# Fitting a nanobody to a YigZ family protein

An arginine on a strand near the end of our target, a YigZ family protein, makes a natural landmark. Its long side chain offers both a surface to lean on and a charged tip for hydrogen bonding, and the starting nanobody uses both.

Target sequence: MTDSVKPEKPYVTLGGEGTATIEEKRSEFIGYAAHVQDETEAQSFVRRIKAKHHDARHNVYAYVLGDTVQRYSDDGEPQGTAGIPVLDVLRKSGVTDACIVVTRYFGGILLGAGGLVRAYTAAAKAALDAAGTLTMERYAELRLRLSYADYQKLSAKLASLGATVDAVDFGGEVTLDVALKATAKDRFADAVRELFAGRVPVEARGERYDAR

Starting nanobody: QVQLQESGGGLVQAGGSLRLSCAASGRTFGVRGMGWFRQAPGKEREFVATIYSTGYVTYYTDSVKGRFTISRDNAKNTVYLQMNSLKPDDTAVYYCAALPPRRKDVRNPAEYAYWGQGTQVTVSS

The predicted pose of the binder on its target:
């Protein structure tokens, strides 16, 4: 459900870098997939692969960033046979913040347009599968200032409330920084209010994406 | 949770070199980048260098350009800071930090969610 969670929704990206090789009629298609988060990163990844394969005639690529940015390049292949198939692999997989490069070494036998579409699709999909996927979720970052006694009480309940500790500072009072899924923020705040009869405020410090 | 552990600090004479390492463990994929900050006594923590997870996008503060090189080993989830031509002004506690997904300002320590404990670098005249 792409539009149901506000302010922030989970997204799926690549779990790492992936590489795979497909051979079709002696042509070699080498797919590279990586997690990238803006055009600078995507362009840097493409340049790395092009440098590695400086003697290849084609370094086809596509990337998707956020909800709106999609780019591709045929890098000298016939229009519609390379870049769009690679982009379609990204679209159909439901990933974002991802880039795929497919390097081709010609093997002496022409594939035709259908063969190119099939080979680029296969190489891109194999590289994506090799990278794996990762769901990124929104986490709330919260701060509490507690007496030592209140800290002992809340500390015992953190796991059941889905909270993990980012930091603890033991001074005149205890400063406790926790993170928990954004969807559990209100439940956590309600539990703290109940536990301490409203004496302990819950301060929002920010939010971050992190792996589910 | 991402956990960061620095190593490689120490005492070195001016003009010398040190290599800092930062090993990341836990749920390490998904971070946008990892980098280094440093803090001298009585000063605010300052940005040194950051490398994005792709390994080819790097940022440096001006005072270390040409002397420090940040790099990463994806297989080991480790980031390195090679520090050459060290100066007494480089003396500080060096902290490794990791930038969560979609954070944009790599030079701002508030953008980093995960921090190491720090390693001391001392450059003597």
């Amino acid at each position: 459900m792409t539009d149901s969670v506000k302010p922030e929704k989970p997204y799926v990206t690549l779990g790492g870098e992936g590489t795979a090789t497909i051979e079709e009629k002696r042509s070699e298609f080498i797919g590279y997939a990586a997690h990238v988060q803006d055009e600078t990163e995507a362009q840097s990844f493409v340049r790395r692969i092009k440098a590695k394969h400086h003697d290849a005639r084609h370094n086809v690529y596509a990337y998707v960033l956020g909800d709106t940015v999609q780019r591709y390049s045929d890098d000298g292949e016939p229009q519609g046979t390379a870049g769009i198939p690679v982009l379609d692999v990204l679209r159909k997989s439901g990933v974002t913040d991802a880039c795929i490069v497919v390097t081709r070494y010609f093997g002496g036998i022409l594939l035709g347009a259908g063969g190119l579409v099939r080979a680029y699709t296969a190489a891109a999909k194999a590289a994506l599968d090799a990278a794996g996927t990762l769901t990124m979720e929104r986490y709330a970052e919260l701060r509490l200032r507690l007496s030592y006694a209140d800290y002992q009480k809340l500390s015992a309940k953190l796991a059941s409330l889905g909270a993990t500790v980012d930091a603890v500072d033991f001074g005149g009072e205890v400063t406790l920084d926790v993170a928990l899924k954004a969807t559990a923020k209100d439940r956590f705040a309600d539990a703290v209010r109940e536990l301490f009869a409203g004496r302990v405020p819950v301060e929002a410090r920010g939010e971050r994406y992190d792996a589910r | 949770q991402v956990q960061l552990q620095e190593s490689g600090g120490g005492l070195v004479q001016a003009g010398g070199s040190l290599r800092l390492s930062c090993a990341a463990s836990g749920r390490t994929f998904g971070v946008r980048g990892m980098g280094w900050f440093r803090q001298a006594p009585g000063k605010e923590r300052e940005f040194v260098a950051t490398i994005y997870s792709t390994g080819y996008v790097t940022y440096y503060t001006d005072s270390v350009k040409g002397r420090f090189t940040i790099s990463r080993d994806n297989a080991k989830n480790t980031v390195y800071l090679q520090m050459n031509s060290l100066k007494p002004d480089d003396t500080a506690v060096y902290y490794c930090a990791a930038l969560p997904p979609r954070r944009k300002d790599v030079r701002n320590p508030a953008e980093y969610a995960y921090w190491g404990q720090g390693t001391q670098v001392t450059v003597s005249s």

The landmark is target Arg208. Numbering runs sequentially along each chain, with no antibody scheme, and CDR1, CDR2 and CDR3 are the nanobody's binding loops. The structures here are computed, so every effect on binding is a prediction rather than a measurement. Each mutant makes one swap in the current lead, the best design so far.

## 1. Glutamate 111 to glutamine

Binder Glu111, in CDR3, has no lasting contact with the target. With glutamine here, predicted association is on par with the starting design, which remains the lead. Gln111 finds no partner either. Elsewhere, binder Arg27 meets target Ala211, while binder Tyr114 loses its hydrogen bond to target Arg208.

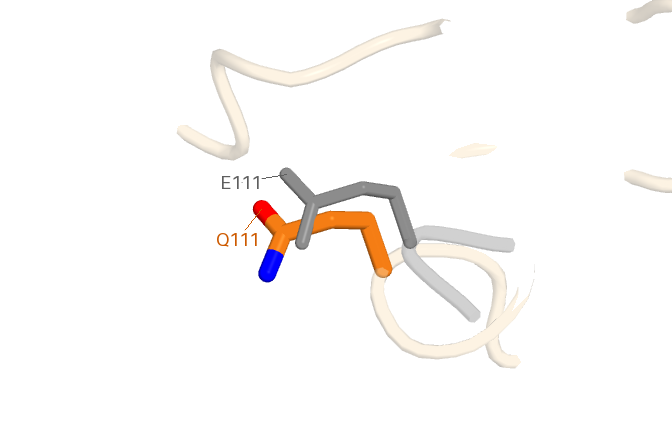
Glutamate 111 (gray) to glutamine (orange), with no target residue (blue in these close-ups) near enough to draw. Here and below, any dashes link polar atoms that lie close in one sampled model; the text counts only contacts that most of the models share.

## 2. Arginine 103 to serine

In CDR3, Arg103 forms a salt bridge with target Glu141 and a hydrogen bond to the backbone of target Glu207. Swapping in serine loosens the predicted hold, so arginine stays. The mutant cannot be placed reliably, but a short, neutral serine presumably lacks the reach and charge for those bonds.

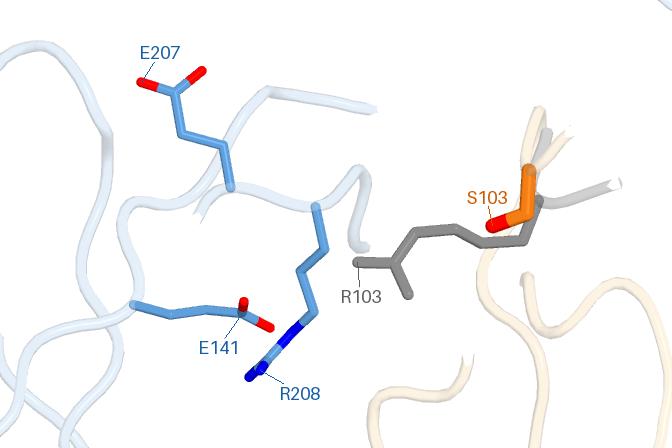
Arginine 103 to serine, with target Glu141, Glu207 and Arg208.

## 3. Tyrosine 56 to histidine

Tyr56 of CDR2 rests against target Arg48. Histidine is predicted to be neutral for binding, and the lead is unchanged. His56 keeps that contact, suggesting that a smaller ring can do the job. Binder Arg27 also gains a hydrogen bond to the backbone of target Arg212.

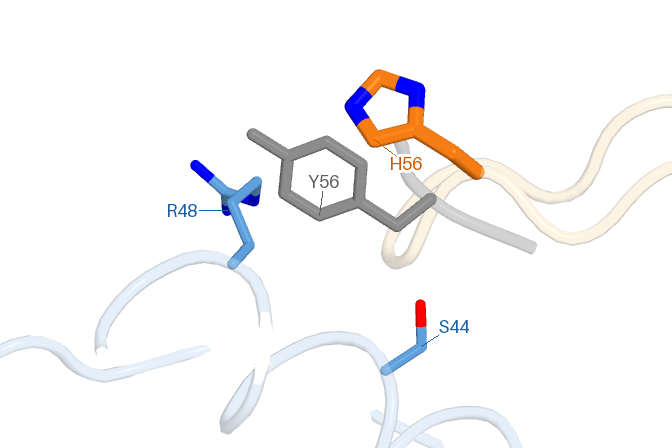
Tyrosine 56 to histidine, with target Ser44 and Arg48.

## 4. Alanine 113 to serine

Ala113, in CDR3, sits against target Arg208. In the modeled complex, the serine mutant binds about as well as the current lead and is not kept. Ser113 trades that packing for a hydrogen bond to target Glu141, while binder Gln1 loses its bond to target Thr164. Gains and losses may cancel.

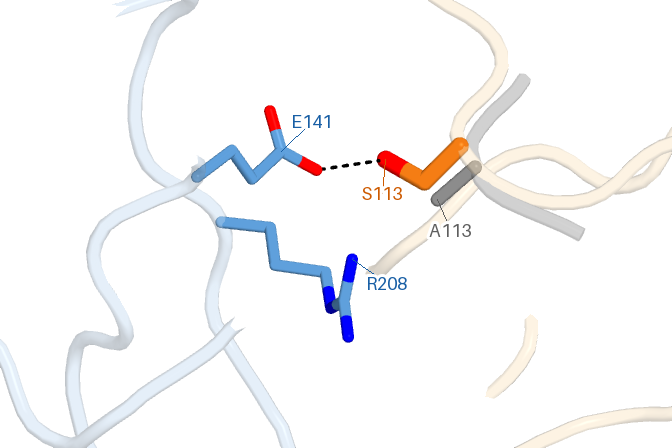
Alanine 113 to serine, with target Glu141 and Arg208.

## 5. Proline 101 to valine

Pro101 of CDR3 lies against target Met136 and Tyr209. For the binder carrying valine, predicted association is favored, and this mutant becomes the current lead.

Val101 keeps both partners and adds target His35 and Gln37, while binder Thr54 settles against target Val36 and Phe45. The branched, nonpolar side chain probably fills this patch more fully. Removing proline's ring may also let the backbone adjust.

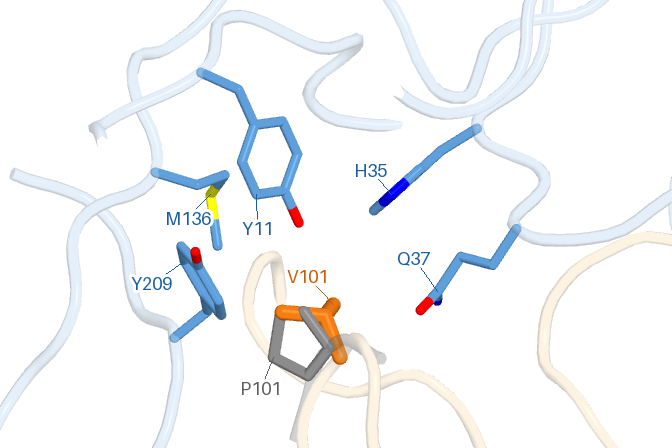
Proline 101 to valine, with target His35, Gln37, Met136 and Tyr209.

## 6. Lysine 104 to arginine

Lys104 belongs to CDR3 but has no consistent target partner. With arginine, the predicted hold is neither tighter nor looser, so lysine stays. Arg104 keeps the positive charge and likewise finds nothing steady to touch.

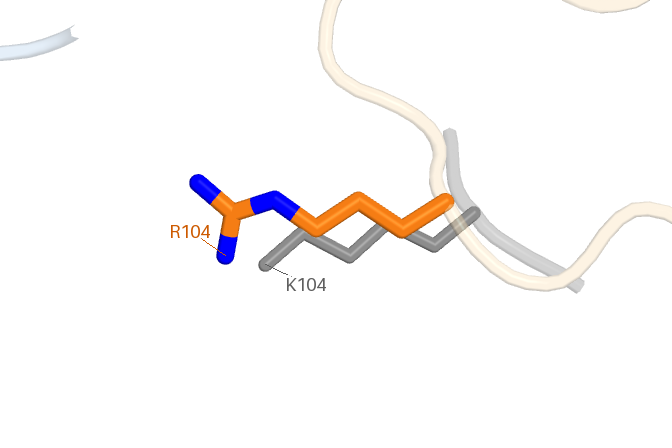
Lysine 104 to arginine, with no target residue close enough to show.

## 7. Proline 100 to tyrosine

Pro100, in CDR3, leans on target Arg208. Tyrosine is predicted to be strongly unfavorable for binding and is dropped. No dependable bound arrangement emerges. A bulky ring may crowd the site, or the loop may need the backbone restraint that proline supplies.

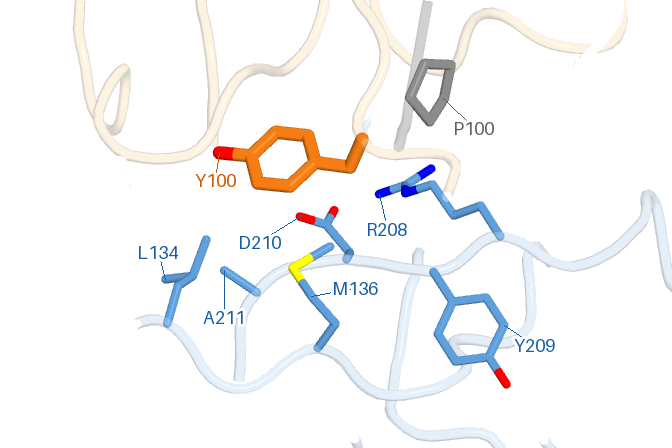
Proline 100 to tyrosine, with target Met136, Arg208, Tyr209 and Asp210.

## 8. Valine 101 to histidine

Binder Val101 touches target His35, Gln37, Met136 and Tyr209. The histidine mutant is modeled to bind as favorably as the current lead, which keeps valine. His101 retains these contacts except Tyr209, and binder Thr54 loses its packing with target His35, Val36 and Phe45. The contacts do not explain why these losses cost so little.

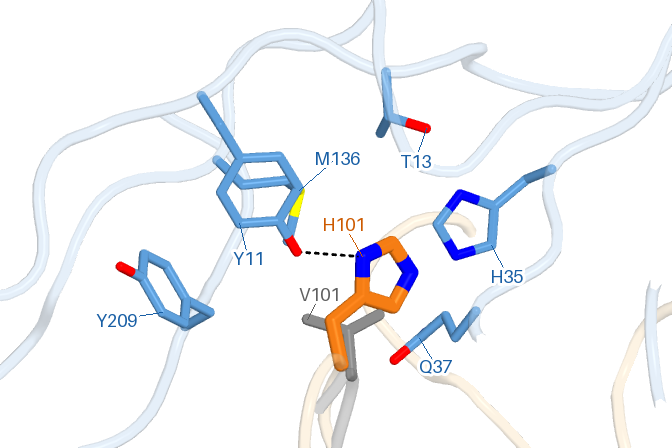
Valine 101 to histidine, with target His35, Gln37, Met136 and Tyr209.

## 9. Tyrosine 52 to arginine

Tyr52 of CDR2 lies against Glu41, on a target helix. With arginine, predicted association is disfavored relative to the current lead, so tyrosine stays.

Arg52 still touches Glu41 and even forms salt bridges with target Asp38 and Glu41, though binder Thr54 loses contact with target Val36. Binder Arg32 already pairs with those acids in the starting design, so another arginine may compete with it. Salt bridges also carry a price, since charged groups must shed water to form them.

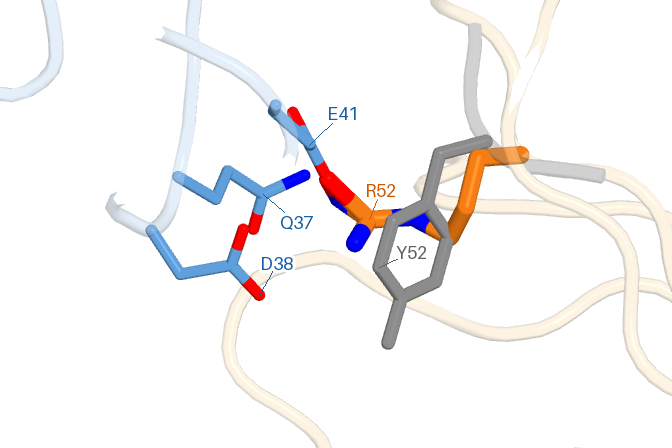
Tyrosine 52 to arginine, with target Gln37, Asp38 and Glu41.

## 10. Arginine 102 to lysine

Arg102 of CDR3 nestles against target Tyr11 and Tyr209, forms a salt bridge with Asp97 and hydrogen-bonds through its backbone to Gln37. Lysine loosens the predicted hold and is not kept.

Lys102 preserves all these interactions, but binder Thr54 loses its hydrogen bond to the backbone of target His35 and its packing with His35 and Val36. Arginine's broad, flat tip may fit this site better and help seat the neighboring loops.

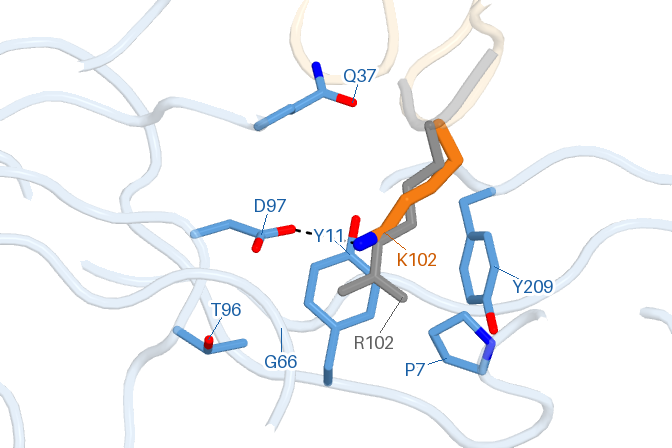
Arginine 102 to lysine, with target Tyr11, Gln37, Asp97 and Tyr209.

## 11. Arginine 102 to leucine

Leucine now replaces the same binder arginine, the partner of target Asp97 and the nearby tyrosines. The predicted effect is highly unfavorable, and the lead stands. The mutant's placement is uncertain, but leucine cannot form a salt bridge. Together with the milder loss for lysine, this suggests that both length and positive charge matter.

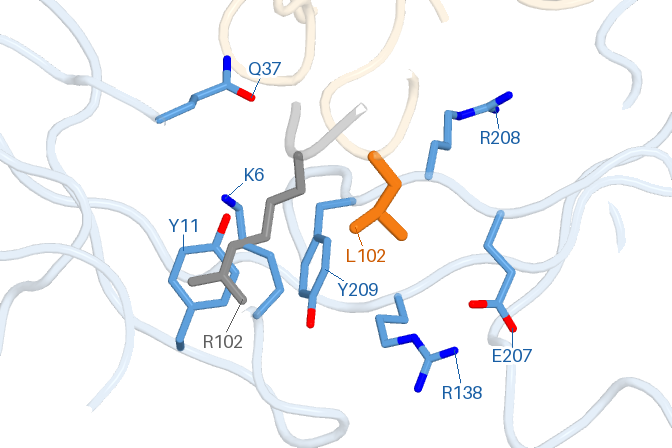
Arginine 102 to leucine, with target Tyr11, Gln37 and Tyr209.

## 12. Glycine 55 to arginine

Gly55, in CDR2, only grazes target Glu41, Ser44 and Phe45. In the model, the arginine mutant binds far less favorably than the current lead and is discarded. It has no trustworthy position on the target. There may be no room for a long side chain beside the helix, or the turn may need backbone angles that favor glycine.

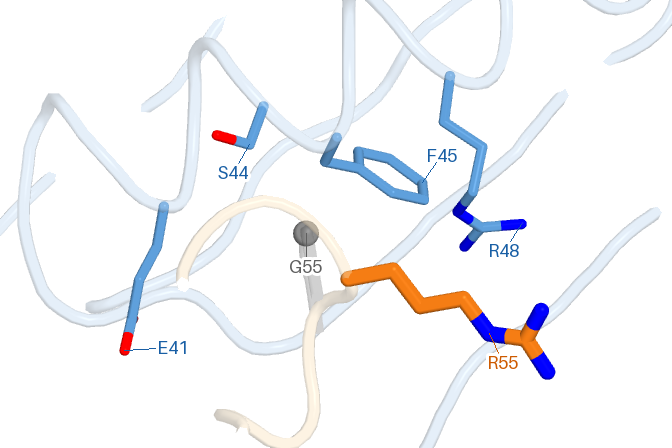
Glycine 55 to arginine, overlaid on the lead's pose, with target Glu41, Ser44, Phe45 and Arg48.

## 13. Proline 100 to phenylalanine

This swap returns to binder Pro100, beside target Arg208. With phenylalanine, predicted association is heavily disfavored, so proline stays. As with tyrosine, the bound geometry is unresolved. Tyrosine's hydroxyl therefore seems an unlikely culprit, leaving ring bulk, the loss of proline, or both.

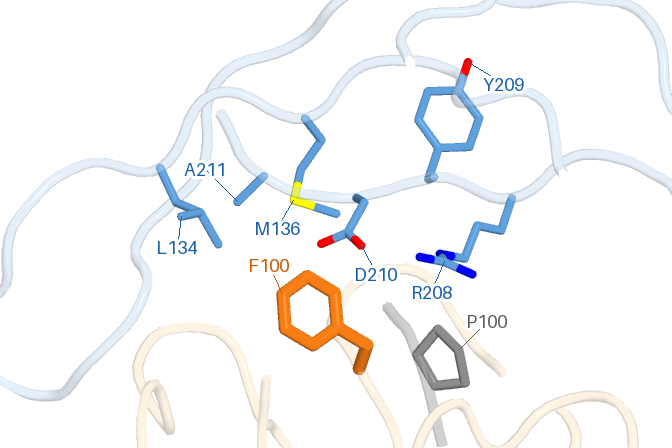
Proline 100 to phenylalanine, with target Met136, Arg208, Tyr209 and Asp210.

## 14. Tyrosine 52 to phenylalanine

Here binder Tyr52, which rests on target Glu41, loses only its hydroxyl. The predicted hold is essentially unchanged, and the lead keeps tyrosine. Phe52 makes the same contact. Set beside the arginine mutant, this points to the aromatic ring as the useful part.

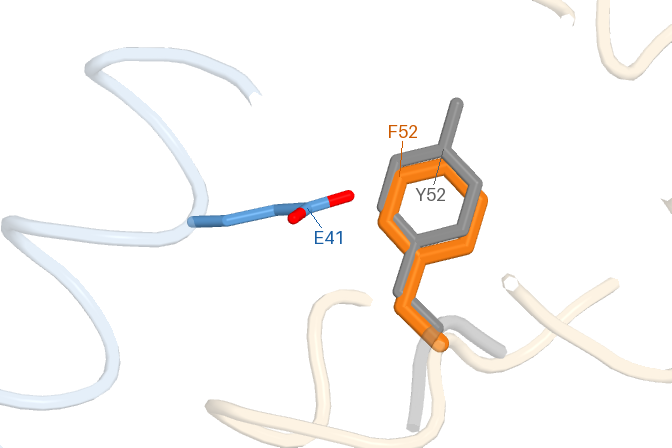
Tyrosine 52 to phenylalanine, with target Glu41.

## 15. Arginine 32 to tyrosine

Arg32 of CDR1 touches target Gln37 and forms salt bridges with Asp38 and Glu41. Tyrosine is predicted to be strongly favorable for binding, and this mutant, which also carries Val101, becomes the current lead.

The nanobody shifts on the target, and Tyr32 lies against target Asp210 and hydrogen-bonds to it. Binder Gln1 also meets Asp210, while binder Val31 touches target Gly15 and bonds through its backbone to target His35. In exchange, binder Phe29 leaves target Leu134, and binder Thr54 leaves His35. The gain probably reflects the whole rearranged interface, which the old salt bridges may have kept out of reach.

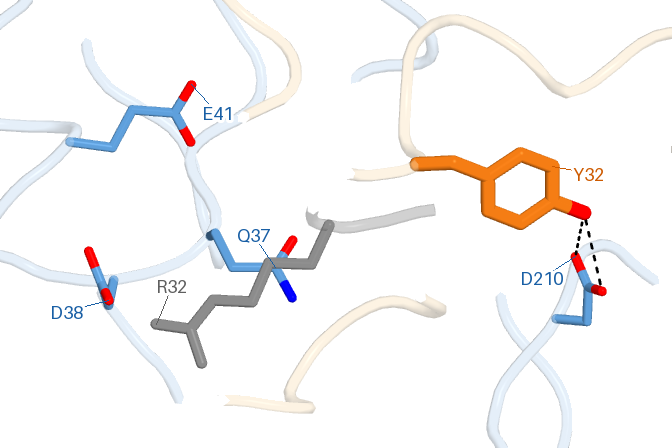
Arginine 32 to tyrosine, with target Gln37, Asp38, Glu41 and Asp210.

## 16. Tyrosine 114 to glutamate

Tyr114 of CDR3 hydrogen-bonds to target Arg208 and Asp210. The glutamate mutant is computed to bind about as well as the current lead and is not adopted.

Binder Glu114 and Trp115 form backbone-to-backbone hydrogen bonds with target Asp166, and Trp115 touches target Ala167. However, the new negative charge sits near target Asp166 and Asp210, and binder Ser53 loses a hydrogen bond to target Glu41. Repulsion and lost bonds plausibly offset the gains.

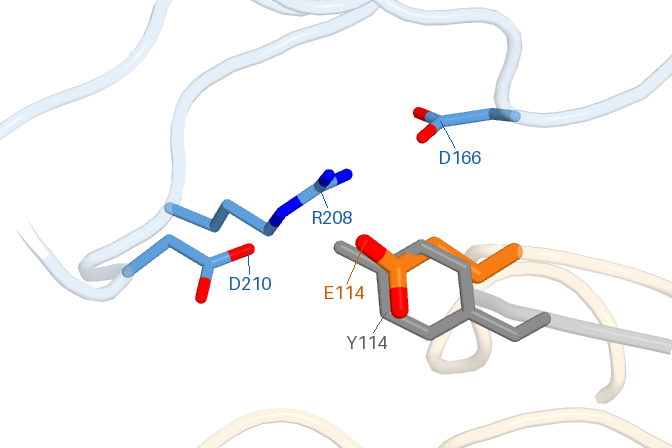
Tyrosine 114 to glutamate, with target Asp166, Arg208 and Asp210.

## 17. Threonine 54 to methionine

Thr54 of CDR2 sits against target Glu41 and Phe45, bonding to Glu41 through both backbone and hydroxyl. With methionine, predicted association is disfavored, so threonine stays.

Met54 reaches target Glu17 and Ala34 and keeps the backbone bond, but gives up the side-chain bond and the Phe45 contact. Nearby hydrogen bonds to target His35 and Gln37 also reshuffle. Extra reach seems a poor trade for a hydroxyl that satisfies a carboxylate.

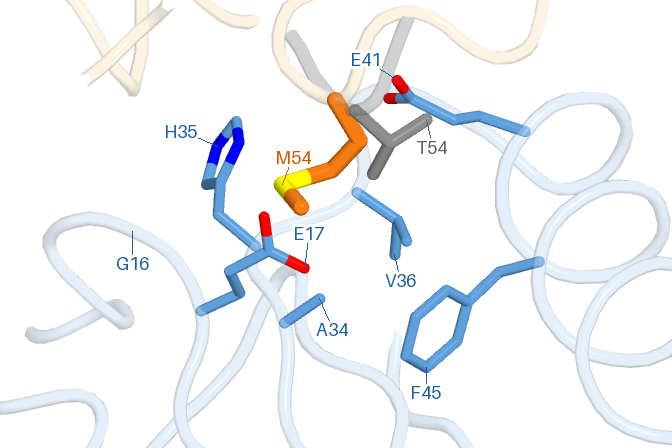
Threonine 54 to methionine, with target Glu17, Ala34, Glu41 and Phe45.

## What this target wants from a binder

The best design combines proline 101 to valine with arginine 32 to tyrosine. It is predicted to bind far better than the start, and its interface is modeled with confidence.

Final nanobody: QVQLQESGGGLVQAGGSLRLSCAASGRTFGVYGMGWFRQAPGKEREFVATIYSTGYVTYYTDSVKGRFTISRDNAKNTVYLQMNSLKPDDTAVYYCAALPVRRKDVRNPAEYAYWGQGTQVTVSS

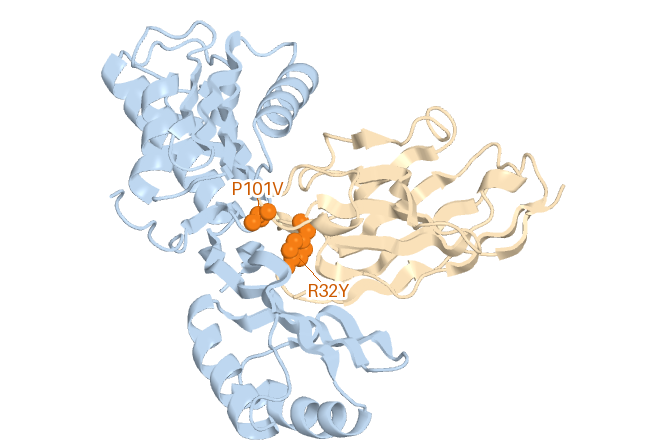
The final complex, with the target in pale blue, the binder in pale orange and the swapped side chains as orange spheres.

In CDR3, the predictions favor keeping proline at 100 against target Arg208 and placing valine at 101 against target His35, Met136 and Tyr209, with histidine an acceptable alternative. They favor arginines at 102 and 103, paired with target Asp97 and Glu141 respectively. In CDR1, they prefer a tyrosine at 32 that reaches target Asp210. In CDR2, around target Glu41, they favor an aromatic ring at 52, a small hydrogen-bonding threonine at 54 and glycine at 55.

Binder positions 56, 104, 111, 113 and 114 tolerate the swaps tried, without predicted gain. The models argue against large rings at 100, replacing the arginines at 102 and 103, and long side chains at 54 or 55. They also caution against matching charges by reflex: target Asp38 and Glu41 look like an invitation for arginine, yet tyrosine is predicted to serve better at both binder positions 32 and 52.